The site on Pseudoalteromonas conjugal transfer protein TraR poses a mixed chemical problem: its helices and loops set acidic and amide side chains right beside greasy isoleucines. An antibody has to cover the nonpolar patches while finding partners for the polar groups it buries.

Target sequence: MHHQKILNDEIAQVKLHILTMLSQSAYPAHQHLIKILNSTANNEWLDCAAQKLGPEYALLINRMTKLEAAVSQIEIGQYGYCCDCEEKISAKLLEQDPAIQRCTKCAS

Starting antibody Fv: VH: QVQLQQSGAELVKPGASVKISCKASGVDLIRKGVNWVKQRPGKGLEWIGQIVIWNGMTNYNGKFKGKATLTADKSSSTAYMQLSSLSSEDSAVYFCARMPPPYSDDQKGYWGQGTSVTVSS VL: DIQMTQTTSSLSASLGDRVTISCRASQDIEGYLNWYQQKPDGTVKLLIYYASSLHSGVPSRFSGSGSGTDYSLTISNLEQEDIATYFCQQYGGRVWTFGGGTKLEIK

Computed backbone of the complex, before any changes:
Amino acid sequence: MHHQKILNDEIAQVKLHILTMLSQSAYPAHQHLIKILNSTANNEWLDCAAQKLGPEYALLINRMTKLEAAVSQIEIGQYGYCCDCEEKISAKLLEQDPAIQRCTKCAS
Amino acid sequence: QVQLQQSGAELVKPGASVKISCKASGVDLIRKGVNWVKQRPGKGLEWIGQIVIWNGMTNYNGKFKGKATLTADKSSSTAYMQLSSLSSEDSAVYFCARMPPPYSDDQKGYWGQGTSVTVSS
Amino acid sequence: DIQMTQTTSSLSASLGDRVTISCRASQDIEGYLNWYQQKPDGTVKLLIYYASSLHSGVPSRFSGSGSGTDYSLTISNLEQEDIATYFCQQYGGRVWTFGGGTKLEIK
């Protein structure tokens, strides 16, 4: 299973979604923000976007936050463990949402 | 050429603290897990824990909670391990390492040269 | 925690020999096992990752095998530079652990 590839692909899709929404905006400030984000380094992109984007982007920013956390969890061997109870998260849940952070019990 | 460069040997008194650094050259470790490993003379290897430099996310071996504190400096791409309340049992060589984790696209591993810590009365 | 056992702590062999070093986990680790070489000067290298995958730059005379709880490292056509201590390490659990090591000597 290529979990990191799946996570990285979705990160790219979320970034594209945010940039597409900005490109369709009539506000000149949003066109300037596209230039800023396109020149922002990968390890600073999410922080920059979260700081500058308005509430209409909150769901996308939240999703990207979860995806980036999951990539870091892979690097330290914590991926697939519930962040509350530390039990393994089921393979079924991970297939449905590869950035899931909590098991069914702890999510309720 | 990938190199993990660790700070130099330490000779310290019991009860003191020491801070060891680990910095990569030839590779970007900022988003990778940096592992710390203990080896006492003639003994096996003990895994202490991990840190991701860019966001400070950590995972500790419970045996070392309270003994080791892992930190990082994102601007210098440097990981640190502080050992506190030193005793003779802490005399060891300490390594930093990238060790391949499950599910990662990057299965490369490389180790620092080790830092000798000697706790002597 | 998952305990890793290397029952042979020291092994002597002749140049050109084929040697096998065993490693056993206290529970199924699903192939999440690495092999490391520590030279007498203390330097450590990754040899094998995920039980059987050869790490970049490692000679093909090194190979890994096994599944479940039982794993092995094989060195064929033993060379002088292979004098080292060999450690297995599991990453199938949250806490990563090492075997006790097998010191290889050339007689």

Residues are numbered sequentially along each chain, and antibody residues are labelled heavy or light. All structures here are computed, so every effect on binding is a prediction rather than a measurement. Each candidate is made from the best design so far and compared with it.

## Heavy W54→Y

Would I regret ordering heavy W54→Y?

Result: No, predicted binding improves, and the substitution is carried forward.

In CDR-H2, tryptophan packs against target E68. Tyrosine keeps that contact, adds a hydrogen bond to it and also rests on target N43, while heavy R31 switches from packing on N43 to hydrogen bonding with it. A ring tipped with a hydroxyl seems well suited to this polar patch.

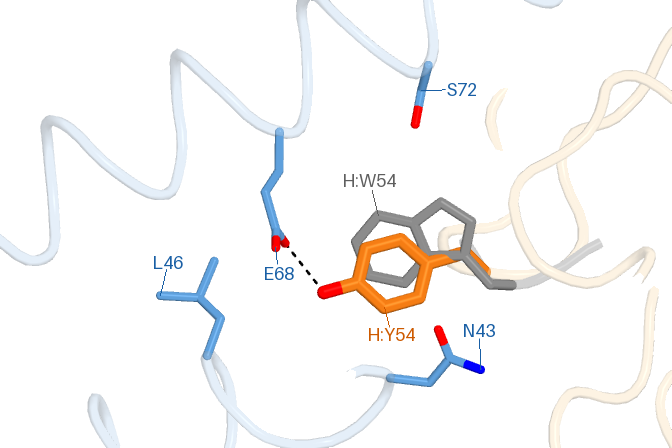
Heavy W54→Y near target N43 and E68, with the old side chain gray, the new one orange and target residues blue. In every panel, a dashed line is a polar contact in that particular model; the text counts only contacts that most of the models share.

## Heavy G33→S

Would heavy G33→S disrupt binding?

Result: Yes, severely, according to the prediction.

This CDR-H1 glycine hydrogen bonds to target E75 through its backbone. With serine, the antibody has no reliably modelled placement, so there are no new contacts to read. Such a close backbone approach may leave little room for a side chain.

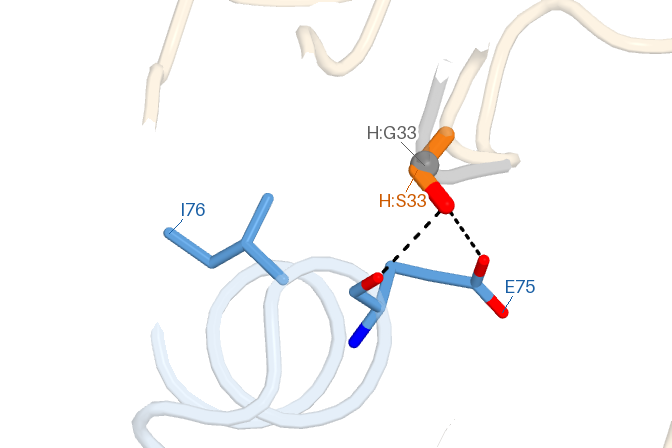
Heavy G33→S beside target E75 and I76.

## Heavy G33→A

Does heavy G33→A weaken binding?

Result: Yes, the predicted loss is large.

Alanine adds only a methyl group, yet the complex again cannot be modelled with confidence. Serine's hydroxyl therefore seems not to be the issue. The site probably needs glycine's small size or backbone freedom.

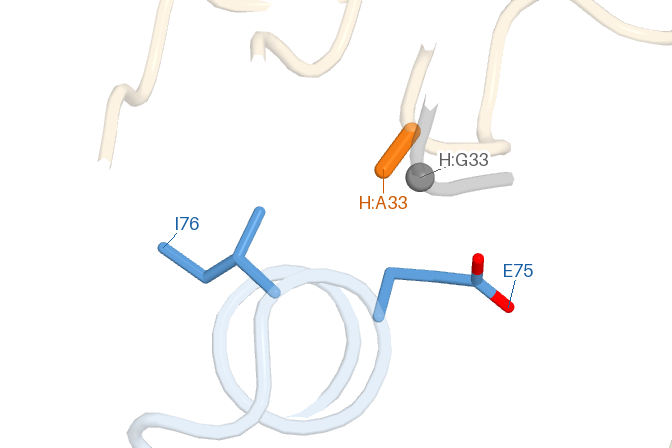
Heavy G33→A beside target E75 and I76.

## Heavy I30→R

I need a binder at least as good as the best design so far. Does heavy I30→R clear that bar?

Result: No, it is predicted to fall far short.

The CDR-H1 isoleucine packs against target N43. Arginine might look attractive with target E44 nearby, but no dependable binding arrangement emerges. The long, charged side chain may unsettle the loop, though there are no contacts to confirm this.

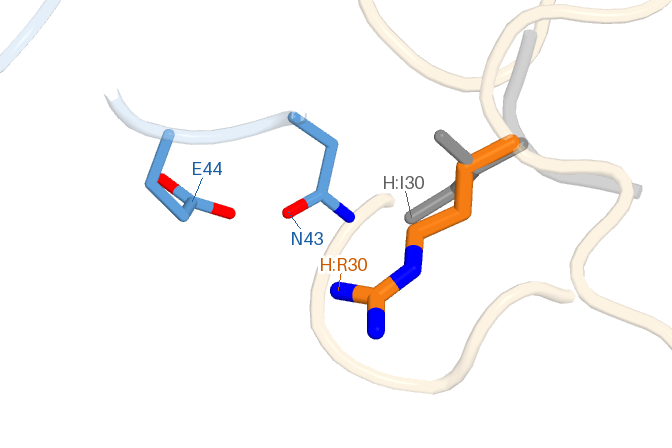
Heavy I30→R near target N43 and E44.

## Heavy T58→I

Is heavy T58→I an order I would regret?

Result: Not really; predicted binding is about the same, and threonine stays.

This CDR-H2 position only grazes target I76, and isoleucine merely brushes I76 and Q78. Extra nonpolar surface probably earns little when so little of it meets the target.

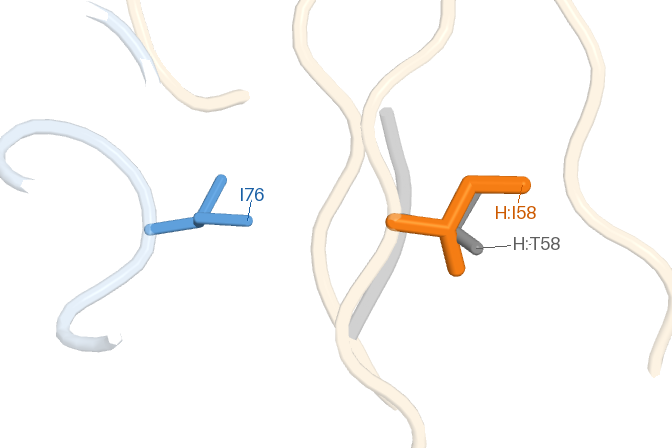
Heavy T58→I near target I76.

## Heavy Q50→D

Would heavy Q50→D disturb binding?

Result: No, modelled binding looks much the same, and the substitution is not kept.

Glutamine and aspartate both pack against target I76 from CDR-H2. Elsewhere, heavy Y54 gains a hydrogen bond to the backbone of target N43 but stops packing on E68. The shorter, charged side chain makes no new interaction of its own.

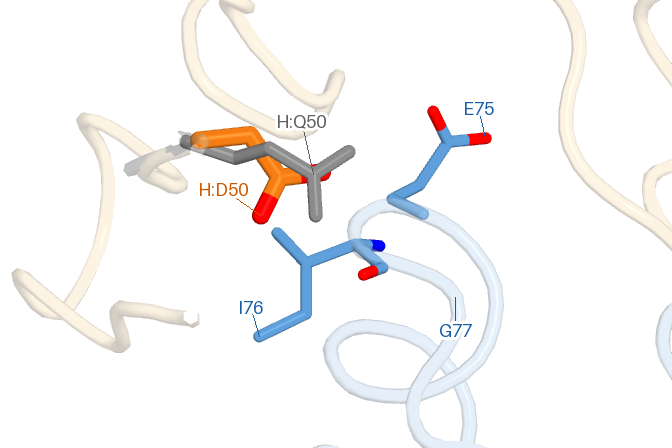
Heavy Q50→D near target E75, I76 and G77.

## Heavy N59→H

Does heavy N59→H weaken binding?

Result: No, predicted binding is essentially unaffected, and asparagine stays.

This CDR-H2 asparagine packs on target I76 and Q78, hydrogen bonding to Q78 and to the I76 backbone. Histidine keeps only the Q78 contacts, which suggests that the links to I76 from this position are dispensable.

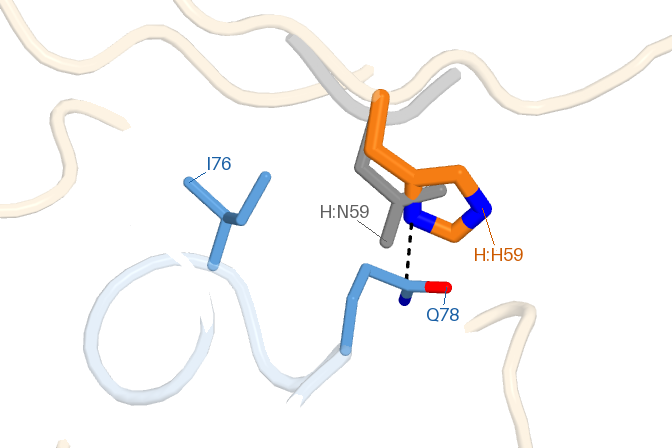
Heavy N59→H beside target I76 and Q78.

## Heavy Q50→N

Does heavy Q50→N at least match the best design so far?

Result: Yes, it is predicted to surpass it by a wide margin, and it is carried forward.

Asparagine keeps glutamine's packing on target I76 and adds a hydrogen bond to that residue's backbone, while heavy N59 gives up its own. Aspartate has the same reach but cannot donate a hydrogen bond; glutamine can donate but is longer. The gain likely comes from a donor of just the length to meet the backbone carbonyl.

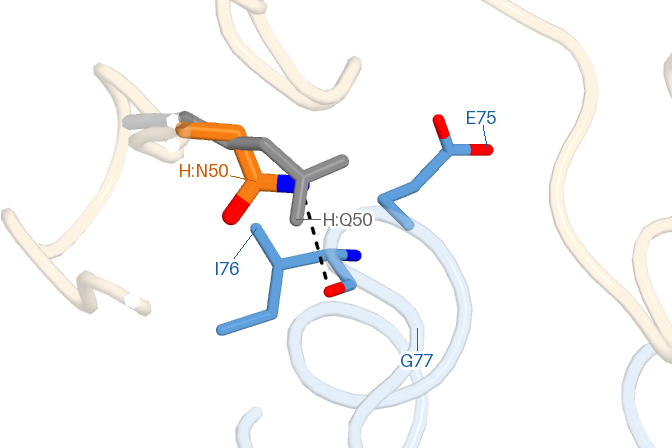
Heavy Q50→N near target E75, I76 and G77.

## Heavy G33→L

Would I regret choosing heavy G33→L?

Result: Probably; predicted binding gets much worse.

Leucine packs on target I76, but the backbone hydrogen bond to E75 disappears and the antibody shifts. New contacts form, including heavy V52 against I76, while heavy I30 and R31 lose their hold on target N42 and N43. As with serine and alanine, a side chain here appears incompatible with the close fit of CDR-H1.

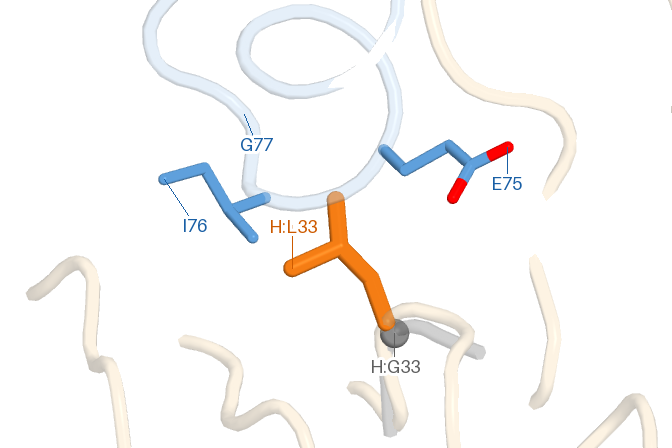
Heavy G33→L near target E75, I76 and G77, with the old binder laid onto the new pose.

## Heavy N59→S

Would heavy N59→S disrupt binding?

Result: No, it looks undisturbed in the prediction, and asparagine is retained.

Asparagine now packs on target I76 and Q78, whereas serine reaches only Q78. As with histidine, letting go of I76 seems to cost little.

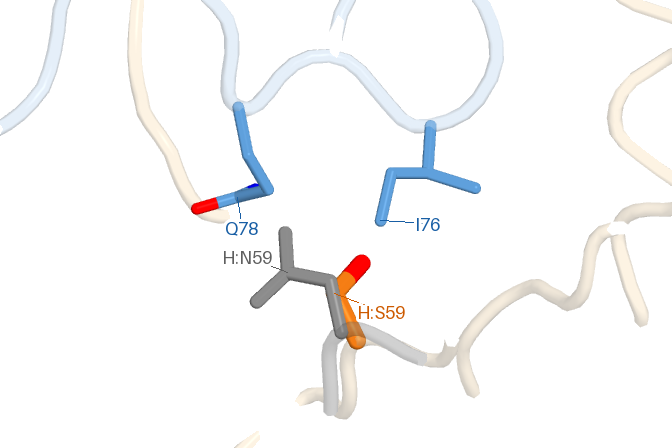
Heavy N59→S beside target I76 and Q78.

## Heavy P102→K

Does heavy P102→K weaken binding?

Result: No, it strengthens predicted binding and is carried forward.

This CDR-H3 proline skims target I74 and G77, and lysine just skims I74 and Y81, so direct contacts do not explain the gain. Elsewhere, heavy Y103 forms a backbone-to-backbone hydrogen bond with target Q4, and heavy N59 regains its bond to the I76 backbone. Removing proline's constraint may let the loop settle better.

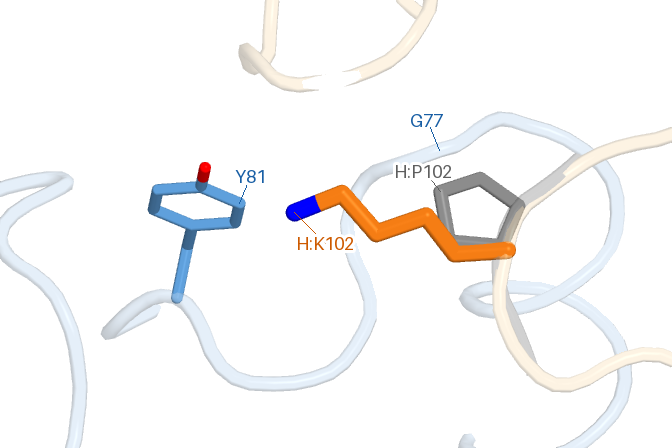
Heavy P102→K near target G77 and Y81.

## Heavy Y103→E

Is heavy Y103→E at least as good as the best design so far?

Result: Yes, it is predicted to match it, but tyrosine stays.

In CDR-H3, tyrosine packs on target H3, I74 and Y79. Glutamate loses Y79 but adds hydrogen bonds to the side chain and backbone of target H3, and the backbone link to Q4 survives. Polar bonding appears to compensate for the lost aromatic packing.

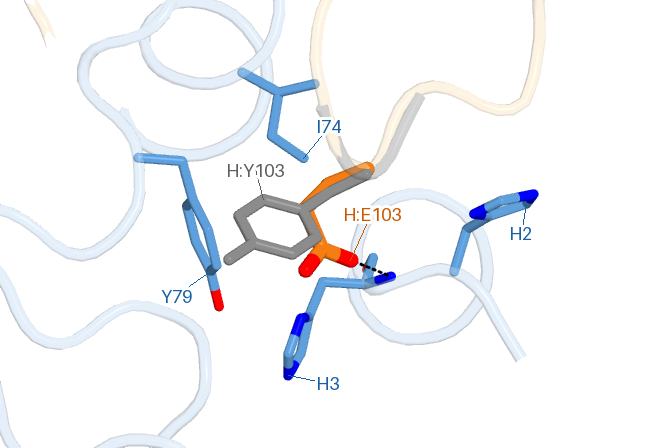
Heavy Y103→E among target H3, I74 and Y79.

## Heavy D105→L

Is heavy D105→L something I would regret ordering?

Result: Not really; expected binding is about unchanged, and aspartate stays.

Both residues pack on target Q4 and hydrogen bond to it through the CDR-H3 backbone, which needs no particular side chain. Leucine adds contact with target K5, but heavy Y103 loses its backbone bond to Q4, and the two effects may cancel.

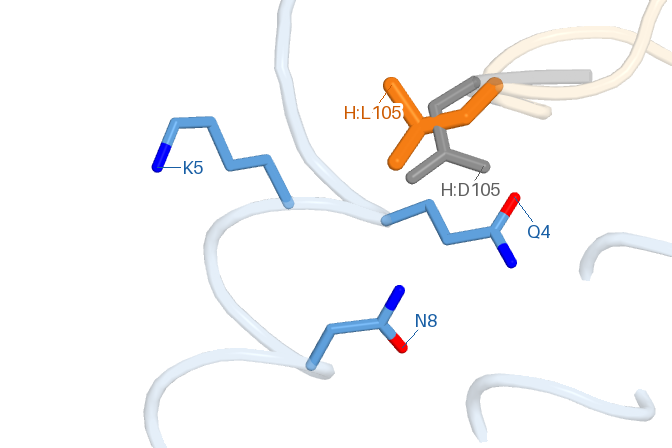
Heavy D105→L near target Q4, K5 and N8.

## Light R94→S

Would light R94→S disrupt binding?

Result: No, modelled binding holds about steady, and arginine is kept.

This CDR-L3 arginine packs on target Q78, Y81 and E86 and forms a salt bridge with E86. Serine retains only Y81, while heavy D105 gains a hydrogen bond to target N8. The salt bridge may be worth little, as is common for ion pairs exposed to water.

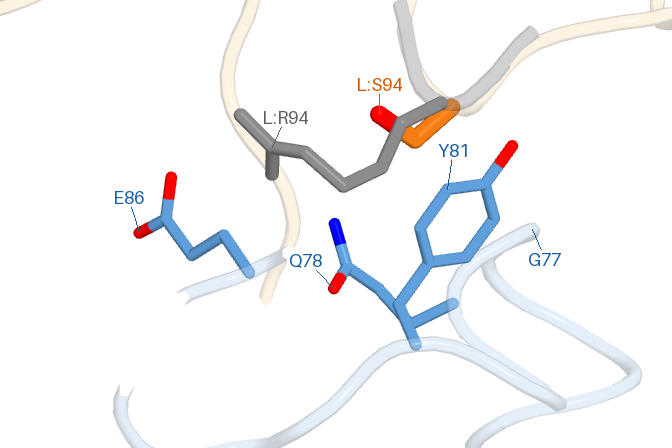
Light R94→S near target Q78, Y81 and E86.

## Heavy P101→V

Does heavy P101→V weaken binding?

Result: Yes, predicted binding drops, so proline stays.

Both residues pack on target I74 and E75. Heavy K32 gains a salt bridge to E75, but heavy K74 loses one to target E44, and light W96 leaves target G77. With local contacts unchanged, proline's contribution may lie in shaping CDR-H3.

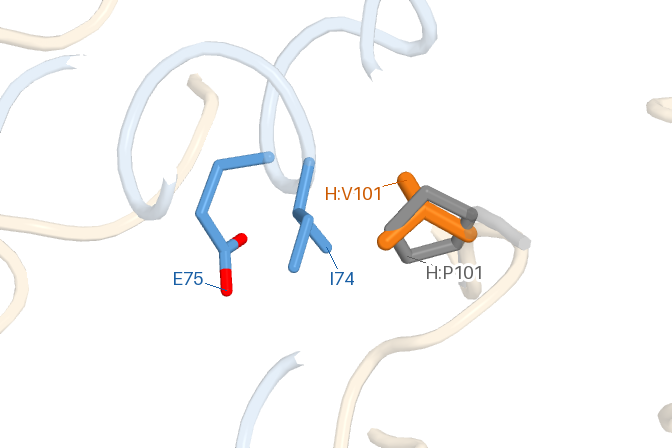
Heavy P101→V against target I74 and E75.

## Heavy D106→Y

Does heavy D106→Y meet the standard of the best design so far?

Result: No, it is predicted to fall short, and aspartate stays.

Neither residue makes lasting contact with the target from this CDR-H3 position. Light R94 gains a hydrogen bond to target Q78, while heavy K74 loses its salt bridge to E44. The effect is presumably indirect, and the contacts do not settle its cause.

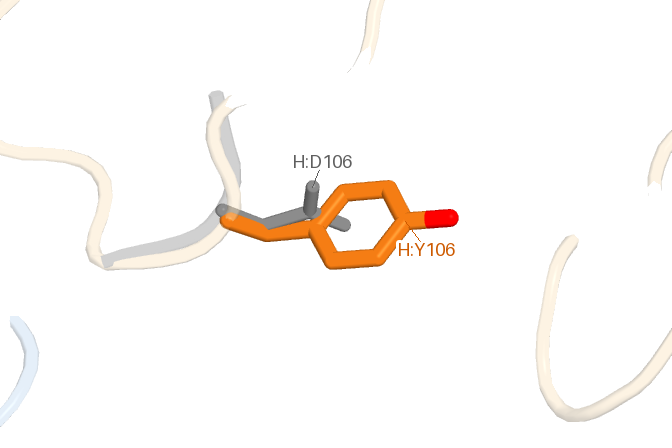
Heavy D106→Y, with no target residue close enough to be drawn.

## What this target wants

The best design overall carries heavy W54→Y/Q50→N/P102→K. Its interface is modelled with confidence, and its predicted binding is far better than the starting antibody's.

Final sequence: VH: QVQLQQSGAELVKPGASVKISCKASGVDLIRKGVNWVKQRPGKGLEWIGNIVIYNGMTNYNGKFKGKATLTADKSSSTAYMQLSSLSSEDSAVYFCARMPPKYSDDQKGYWGQGTSVTVSS VL: DIQMTQTTSSLSASLGDRVTISCRASQDIEGYLNWYQQKPDGTVKLLIYYASSLHSGVPSRFSGSGSGTDYSLTISNLEQEDIATYFCQQYGGRVWTFGGGTKLEIK

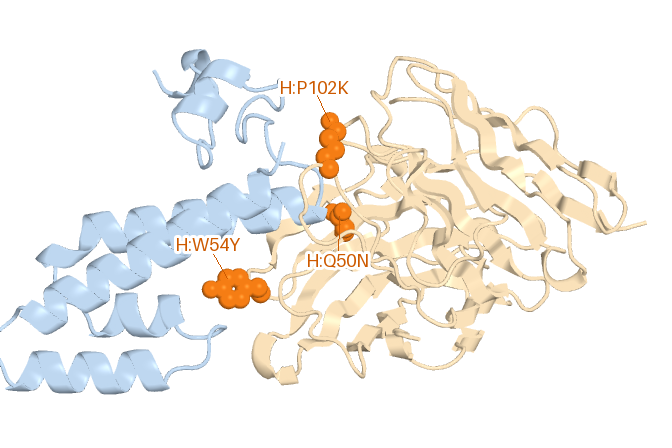
The final complex, with the target pale blue, the binder pale orange and side chains that differ from the start as orange spheres.

The predictions favor a close fit around target E75 and I76: glycine at heavy 33, a short amide donor at heavy 50, and proline at heavy 101. Near target N43 and E68, they favor isoleucine over arginine at heavy 30 and a hydrogen-bonding aromatic at heavy 54. Lysine is preferred to proline at heavy 102, probably for its effect on the loop.

Heavy R31 and R98 supply salt bridges to target E68 and E75, heavy M57 covers the helix from A69 to I76, and heavy K74 pairs with E44 and D47, although no candidate tests these positions. Heavy 58, 59, 103 and 105 and light 94 tolerate the alternatives tried, without predicted gain.

Above all, the predictions argue against a side chain at heavy 33 or arginine at heavy 30. They also disfavor valine at heavy 101 and tyrosine at heavy 106, where a substitution can cost predicted binding without changing that residue's own contacts.